Designing an antibody Fv against a glutaredoxin

The target is glutaredoxin from Candidatus Woesearchaeota, possibly one domain of it: MTLITLYTTKGCTKCPAAKKLCREVAEETGSGYEEVDLEEHMIEALQRQIASAPTIVINREVAFRSVVPTKQELMSKIKELSR

The starting design, with heavy (H:) and light (L:) chains each numbered sequentially and their residues prefixed, unlike the target's: VH: QVQLTESGPGLVAPSQSLSITCTVSGFSLASYGMHWVRQPPGKGLEWLVVIQPAGSTYYNSALKSRLSISKDNSKSQVFLKMNSLQTDDTAMYYCARGSTMDYWGQGTTLTVSS VL: DIELTQSPATLSVTPGDSVSLSCRASQSVDVMLHWYQQKSHESPRLLIKYADESESGIPSRFSGSGSGTDFTLSINSVETEDFGMYFCQQDGDYQQTFGGGTKLEIK

This is the structural model for those sequences.
């Protein structure tokens, strides 16, 4: 099963759009979905080389950093990383 | 069919602890976050906590020192504990599914009284 | 925490009237604002998500609008089954909050 993890911060102007996109795509693809506050989980995020928002991780692979992809780009990346 | 059902002790004395369970069916806790929300009699809704699919939790900061959430994905159950109960913790307690809380249980009433 | 202020607190109407319920956020929540209906002795029910998207199965007389800090729930031609409480809720922040609610009651 695919898990989408979105890292966000409080001052992030792109993050609301990223949240809405990721929630929609997770529902349509039957993927698990998690949102992580980067500031509250900074040590774990840095250990995964995540230092910016929004950052989208699929299963354990960082797929998009500091961008909100299109729905097509996100769905295509999920398909690729799910094999 | 999605269903959520809360169960709890009903009546608890002050200073004791609450333990309530949300049992779900029709979906996987590995895919959806789960919230607890309470409603004192005749009053509004108060968000308490969410547990996300991989286990990240976010608590209402005013209550965080007294709350604990956990789950067992294999049993399709989410658990809420609340310590040091006071009479103003008397409320209906609901569990709700997903980021937009698209499904709610029927709620379970907790009364905190001597 | 982001405070949500709903107004009016109570709205008394006759069936067939059209009404608007207001929700104001103390800080921008973009479109991360959702509306719930709670009838007497029932659990809340999601009506509108992301400010203006109707949940599946919700009658078309319900609609939502707004973004940022000012949000409106509109009910065109109120029906008798619509009386009850209406709450807004935001998850633009990890500290989620509900508004105080608006009671829709028969005049």
């Amino acid at each position: 099963m695919t898990l989408i993890t979105l890292y966000t911060t409080k001052g992030c102007t792109k993050c609301p759009a990223a949240k809405k996109l990721c929630r929609e795509v997770a529902e349509e693809t039957g993927s698990g979905y998690e949102e992580v506050d980067l500031e509250e989980h900074m040590i774990e995020a840095l250990q995964r080389q995540i230092a910016s928002a929004p950052t989208i991780v699929i299963n354990r692979e960082v797929a998009f950093r500091s961008v909100v992809p299109t729905k097509q780009e996100l769905m295509s990346k999920i398909k690729e990383l799910s094999r | 069919q999605v269903q959520l059902t809360e169960s709890g002790p009903g009546l608890v004395a002050p200073s004791q602890s609450l333990s309530i369970t949300c049992t779900v069916s029709g979906f996987s806790l590995a895919s959806y976050g789960m919230h607890w929300v309470r409603q004192p009699p005749g009053k509004g809704l108060e968000w308490l906590v969410v547990i996300q699919p991989a286990g990240s939790t976010y608590y209402n900061s005013a209550l965080k020192s007294r709350l604990s959430i956990s789950k067992d994905n294999s049993k399709s159950q989410v658990f809420l504990k609340m310590n040091s109960l006071q009479t103003d913790d008397t409320a209906m307690y609901y569990c709700a599914r997903g980021s937009t809380m698209d499904y709610w249980g029927q709620g379970t009433t907790l009364t905190v009284s001597s | 925490d982001i405070e949500l202020t709903q107004s009016p607190a109570t709205l008394s109407v006759t069936p067939g009237d059209s009404v608007s319920l207001s929700c104001r956020a103390s800080q921008s929540v973009d479109v991360m604002l959702h509306w719930y209906q709670q009838k007497s002795h029932e659990s809340p029910r999601l009506l509108i998500k992301y400010a203006d998207e109707s949940e599946s199965g919700i009658p078309s007389r319900f609609s939502g609008s707004g973004s940022g800090t000012d949000f409106t729930l509109s009910i065109n031609s109120v029906e008798t089954e619509d009386f009850g409480m209406y709450f807004c809720q935001q998850d633009g922040d990890y500290q989620q909050t509900f508004g105080g609610g608006t009671k829709l009651e028969i005049k």

All structures and shifts in binding described here are computed, and none has been checked by experiment.

1. Q: What do H:Pro53Phe and H:Tyr58Gln, both in CDR-H2, do to the starting design, the first reference?

A: Predicted binding is reduced. H:Phe53 covers more of the target's strand, from Gly32 to Glu34. However, H:Gln58 gives up the tyrosine's hydrogen bonds to the Glu35 and Asp37 backbone and its packing on Asp37 and Glu40. L:Tyr94 also loses contacts, so the losses may outweigh the added packing.

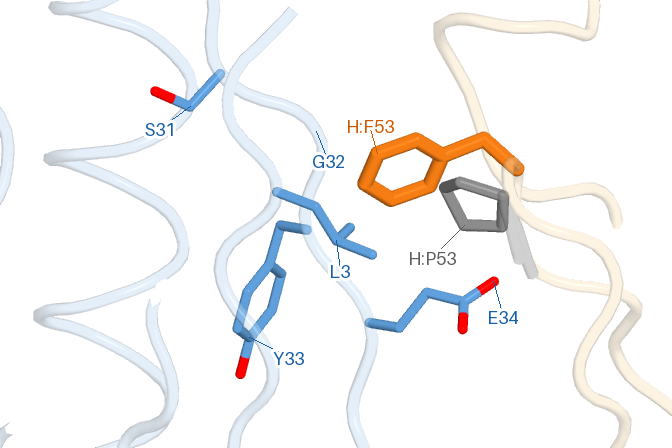
H:Pro53Phe beside Gly32, Tyr33 and Glu34, with the old side chain gray, the new one orange and target residues blue. Each close-up shows one of several predicted models, with close polar atoms joined by dashes; a bond that most other predictions lack is treated as absent in the text.

2. Q: How does H:Pro53Met fare with H:Gly55Asn in the same loop?

A: Predicted binding is essentially unchanged. H:Met53 adds packing on Gly32, and both new residues hydrogen-bond to Glu34 through their backbones, while H:Tyr58 slips off Glu40. The reference stays.

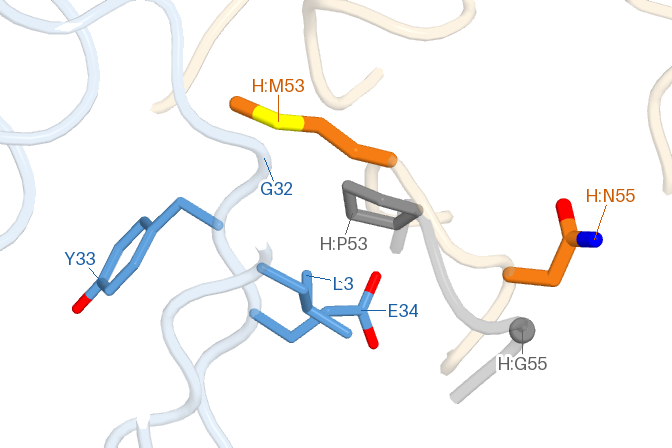
H:Pro53Met and H:Gly55Asn near Leu3, Gly32, Tyr33 and Glu34.

3. Q: What comes of H:Ala30Ser in CDR-H1 with H:Tyr58Lys?

A: This variant is a poorer predicted binder. Position 30 remains marginal. H:Lys58 trades hydrogen bonds to the target's backbone for salt bridges with Asp37 and Glu40, while H:Gln52, H:Ser56 and L:Tyr94 lose hydrogen bonds. The charge pairing apparently fails to compensate.

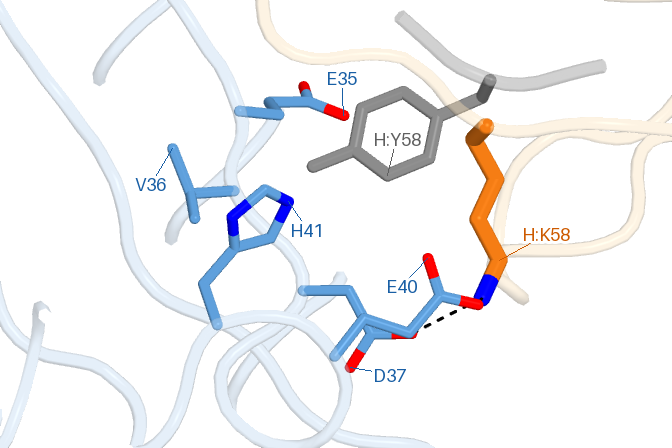
H:Tyr58Lys with Glu35, Asp37 and Glu40.

4. Q: What happens with the CDR-H2 neighbours H:Ala54Ser and H:Gly55Tyr?

A: Predicted binding stays about level. H:Ser54 adds a hydrogen bond to Glu34, but H:Ser56 loses its own, which may amount to an even exchange. H:Tyr55 finds no lasting contact.

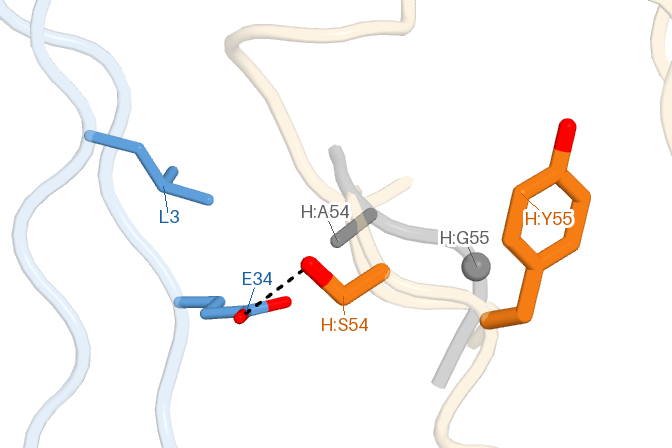
H:Ala54Ser and H:Gly55Tyr with Leu3 and Glu34.

5. Q: What about H:Ser31Ile in CDR-H1 with L:Tyr94Lys in CDR-L3?

A: Predicted binding is improved, and this variant becomes the reference. H:Ile31 packs against Met1 and Gly30, where serine only grazed the surface. L:Lys94 gives up the tyrosine's hydrogen bonds to Thr8 and the strand backbone but forms salt bridges with Asp37 and Glu40. Added nonpolar contact and a positive charge at an acidic patch could each contribute.

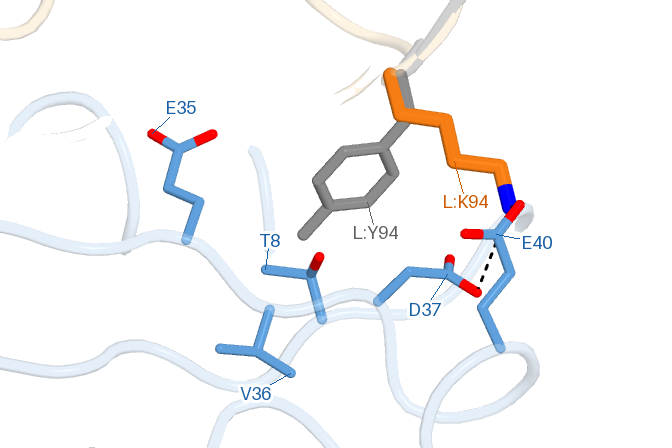
L:Tyr94Lys with Thr8, Glu35, Val36, Asp37 and Glu40.

6. Q: What follows from L:Asp91Ser and L:Asp93Asn in CDR-L3?

A: Predicted binding is greatly reduced, and the complex cannot be modelled reliably. In the reference, L:Asp91 forms a salt bridge with Arg23, while L:Asp93 only brushes Lys10 and Lys19. Removing negative charge opposite these basic residues is a plausible cause.

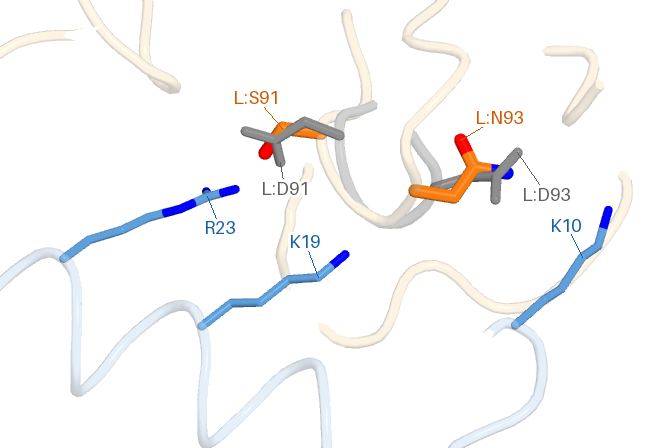
L:Asp91Ser and L:Asp93Asn, overlaid on the earlier pose, with Lys10, Lys19 and Arg23.

7. Q: How do H:Gln52Ile in CDR-H2 and H:Ser99Gly in CDR-H3 turn out?

A: The result is a far poorer predicted binder, with no dependable pose. H:Gln52 normally lies against Glu34 and Glu35 and hydrogen-bonds to the Glu35 backbone, while H:Ser99 packs and hydrogen-bonds with Arg23. Neither replacement has a side chain able to make such bonds, so either could be responsible.

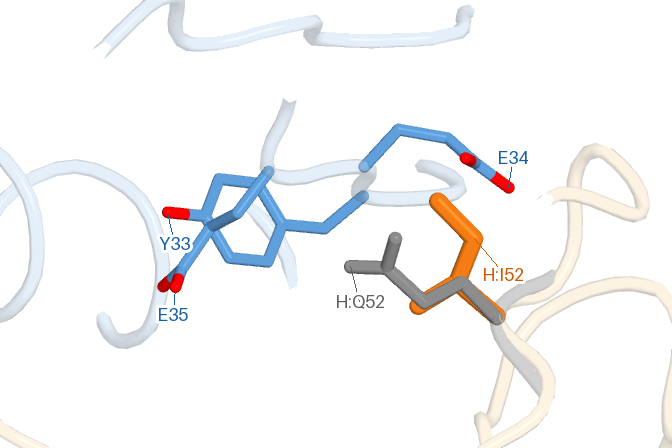
H:Gln52Ile, overlaid on the earlier pose, with Tyr33, Glu34 and Glu35.

8. Q: What if H:Tyr58Asn accompanies the reversal L:Lys94Tyr?

A: Predicted binding hardly moves, and the reference is kept. H:Asn58 loses the hydrogen bonds to the strand, and L:Tyr94 packs on Thr9 and Asp37 without salt bridges. A new backbone hydrogen bond between H:Ile31 and Tyr33 may partly compensate. Neither H:Tyr58 nor L:Lys94 appears indispensable.

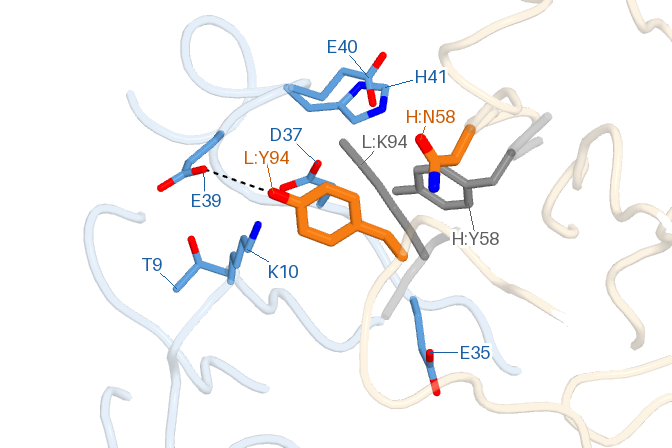
L:Lys94Tyr and H:Tyr58Asn with Thr9, Glu35, Asp37 and Glu40.

9. Q: What is the effect of H:Tyr32Ser in CDR-H1 with L:Val31Leu in CDR-L1?

A: Predicted binding is about the same. H:Ser32 drops the tyrosine's faint contact with Glu27. The longer L:Leu31 settles against Lys20, but H:Gln52 loses its packing on Glu35.

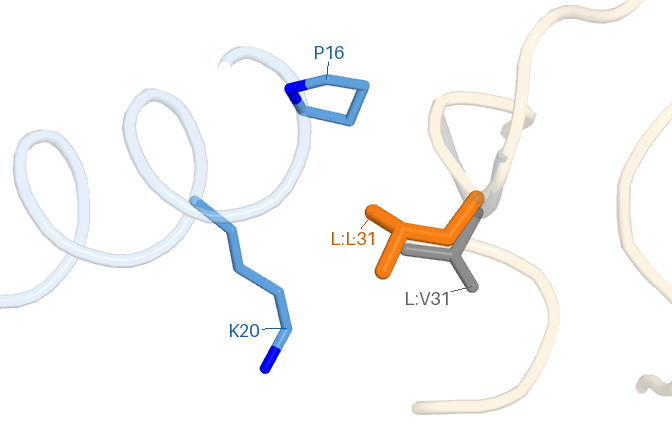
L:Val31Leu with Pro16 and Lys20.

10. Q: How does H:Ala30His do alongside L:Tyr50Trp in CDR-L2?

A: Predicted binding is sharply reduced. H:His30 reaches Met1, and L:Trp50 extends the tyrosine's packing on Lys20 to Arg23 and Glu24. These added contacts do not explain the drop, although the larger ring may fit poorly against the helix.

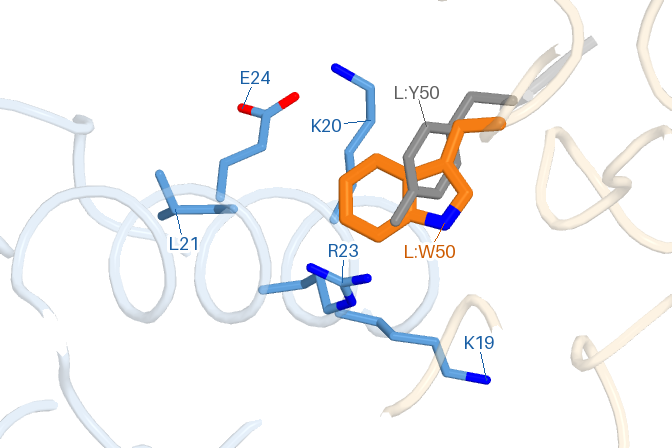
L:Tyr50Trp with Lys20, Arg23 and Glu24.

11. Q: Where do H:Ile31Pro and L:Asp93Ser lead?

A: They give a poorer predicted binder. H:Pro31 keeps Met1 but loses Gly30, and L:Ser93 lacks even the aspartate's light contact with Lys10 and Lys19. A constrained CDR-H1 backbone or lost attraction to the lysines could be the reason.

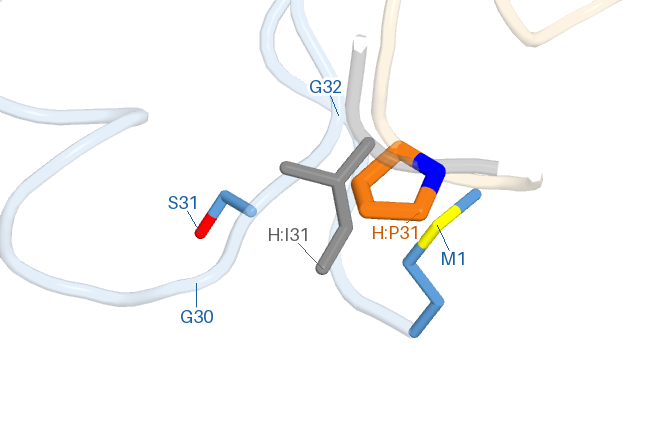
H:Ile31Pro with Met1, Gly30, Ser31 and Gly32.

12. Q: What do H:Tyr32Lys and L:Met32Leu, in CDR-H1 and CDR-L1, bring?

A: This variant is a better predicted binder and takes over as the reference. H:Lys32 forms a salt bridge with Glu27, which tyrosine hardly reached, and may offset repulsion between that glutamate and H:Asp102. L:Leu32 preserves methionine's packing on Pro16 and Lys19. The salt bridge is the more visible difference, but the changes are not tested separately.

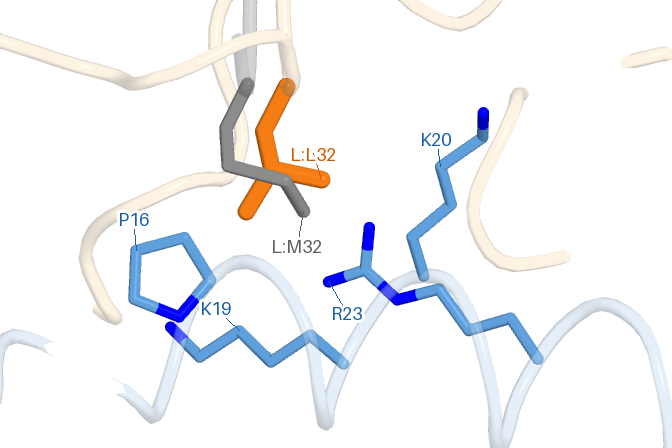
L:Met32Leu with Pro16, Lys19, Lys20 and Arg23.

13. Q: What results from H:Gln52Lys with H:Ser99Ile?

A: Predicted binding is greatly reduced, and no trustworthy pose emerges. Lysine might seem suited to Glu34 and Glu35, but it may not reproduce glutamine's hydrogen bond to the backbone. Isoleucine may also fit badly where serine meets Arg23.

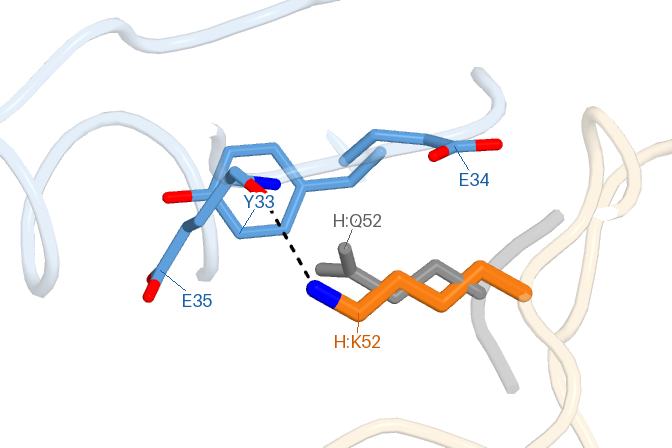
H:Gln52Lys with Tyr33, Glu34 and Glu35.

14. Q: How does the reversal H:Ile31Ser fare with L:Lys94His?

A: Predicted binding is reduced. H:Ser31 still meets Met1, though with a smaller side chain. L:His94, probably mostly neutral, hydrogen-bonds to Glu40 in place of lysine's packing and salt bridges with Asp37 and Glu40. Either loss could matter.

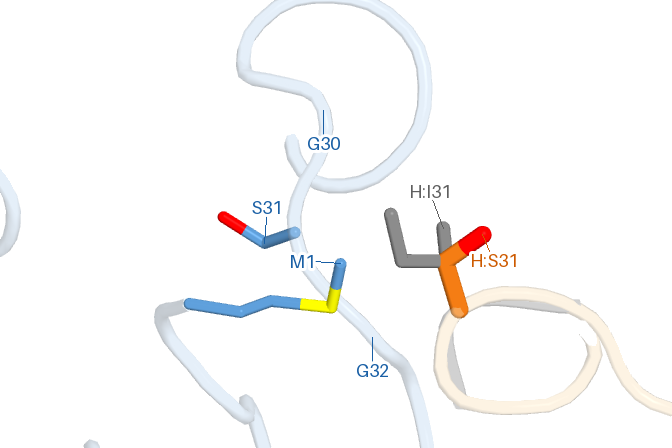
H:Ile31Ser with Met1, Gly30, Ser31 and Gly32.

15. Q: What about H:Ala30Leu together with L:Gly92Tyr in CDR-L3?

A: Predicted binding is practically unchanged. H:Leu30 gains packing on Met1, and L:Tyr92 rests on Pro16 while retaining the backbone hydrogen bond to Lys19. Both positions seem to accept bulk without benefiting from it.

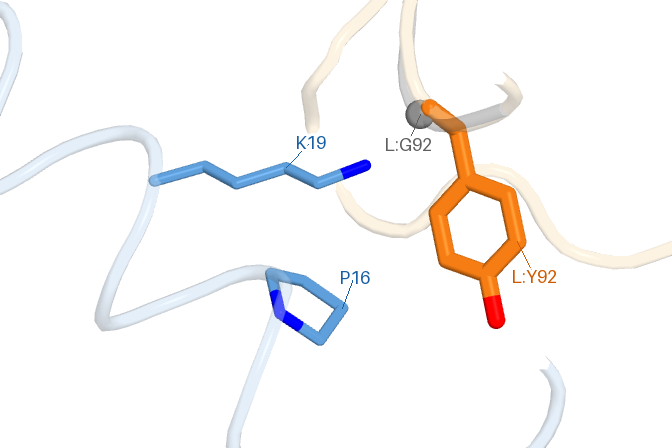
L:Gly92Tyr with Pro16 and Lys19.

16. Q: What happens when H:Pro53Ser is paired with H:Tyr58Arg?

A: The variant is a comparable predicted binder, so the reference stands. H:Ser53 swaps packing on Tyr33 for a hydrogen bond to its backbone. H:Arg58 replaces the tyrosine's hydrogen bonds and packing with a salt bridge to Glu35. These exchanges seem to balance.

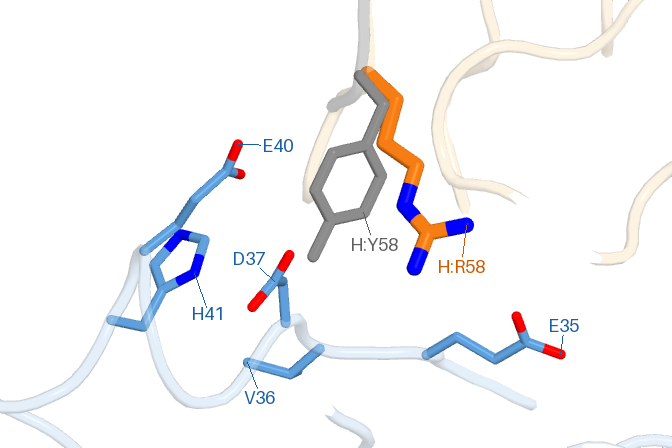
H:Tyr58Arg with Glu35, Asp37 and Glu40.

17. Q: How does H:Tyr58Asn do with H:Ser99Glu?

A: It is a much poorer predicted binder. H:Asn58 has no lasting contact, and H:Glu99 packs on Arg23 and Tyr33 without forming a salt bridge. Since H:Asn58 is tolerated in variant 8, suspicion falls on the glutamate, although the backgrounds differ.

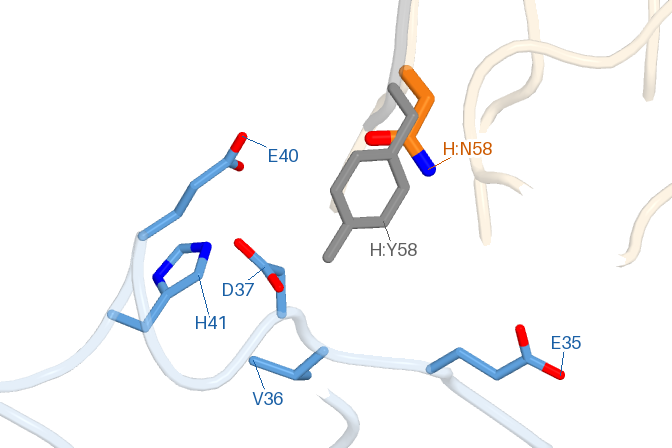
H:Tyr58Asn with Glu35, Asp37 and Glu40.

18. Q: What do L:Leu32Thr and L:Tyr50Lys do?

A: Predicted binding is strongly reduced, and the pose shifts. L:Thr32 leaves Pro16 and Lys19. L:Lys50 abandons the tyrosine's packing on Lys20 and Arg23 to pair with Glu27, while H:Lys32 loses its salt bridge there. The original side chains probably help seat the light chain on this helix.

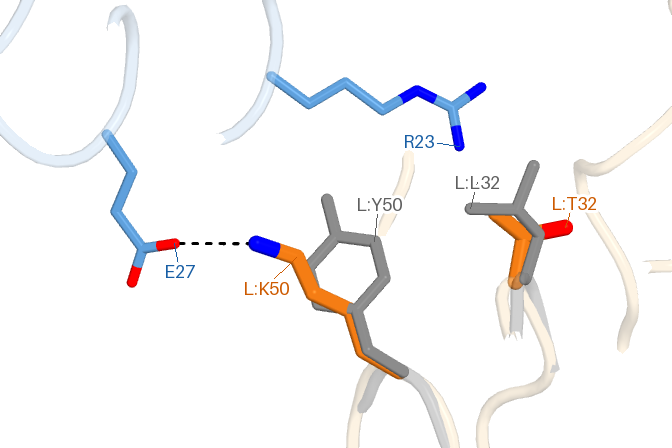
L:Leu32Thr and L:Tyr50Lys with Arg23 and Glu27, the old binder overlaid on the new pose.

The best design is variant 12, a better predicted binder than the start, with a confidently modelled interface. It carries H:Ser31Ile, H:Tyr32Lys, L:Met32Leu and L:Tyr94Lys.

Its sequence: VH: QVQLTESGPGLVAPSQSLSITCTVSGFSLAIKGMHWVRQPPGKGLEWLVVIQPAGSTYYNSALKSRLSISKDNSKSQVFLKMNSLQTDDTAMYYCARGSTMDYWGQGTTLTVSS VL: DIELTQSPATLSVTPGDSVSLSCRASQSVDVLLHWYQQKSHESPRLLIKYADESESGIPSRFSGSGSGTDFTLSINSVETEDFGMYFCQQDGDKQQTFGGGTKLEIK

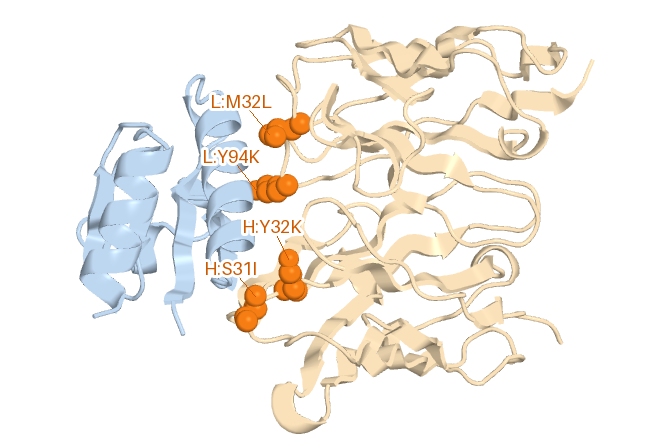
The final complex, with the target pale blue, the binder pale orange and side chains that differ from the start as orange spheres.

The predictions favor a binder that matches the target's charges locally: lysine at H:32 for Glu27, lysine at L:94 for Asp37 and Glu40, and the acidic L:Asp91 and L:Glu53 for Arg23 and Lys20. They also favor nonpolar packing by H:Ile31 on Met1 and L:Leu32 on Pro16 and Lys19, with L:Tyr50 against Lys20 and Arg23. Along the strand, H:Gln52 and its CDR-H2 neighbours supply hydrogen bonds to Glu34 and Glu35. Tyrosine suits H:58, though some variants replace it without a predicted cost.

The predictions argue against replacing the small, polar H:Ser99, H:Gln52 or L:Tyr50, and against removing the acids of CDR-L3. Extra bulk at H:30, H:53, H:55 or L:92 brings no predicted gain, and a new salt bridge does not guarantee one. Because every variant pairs two changes, each single-position preference remains an inference.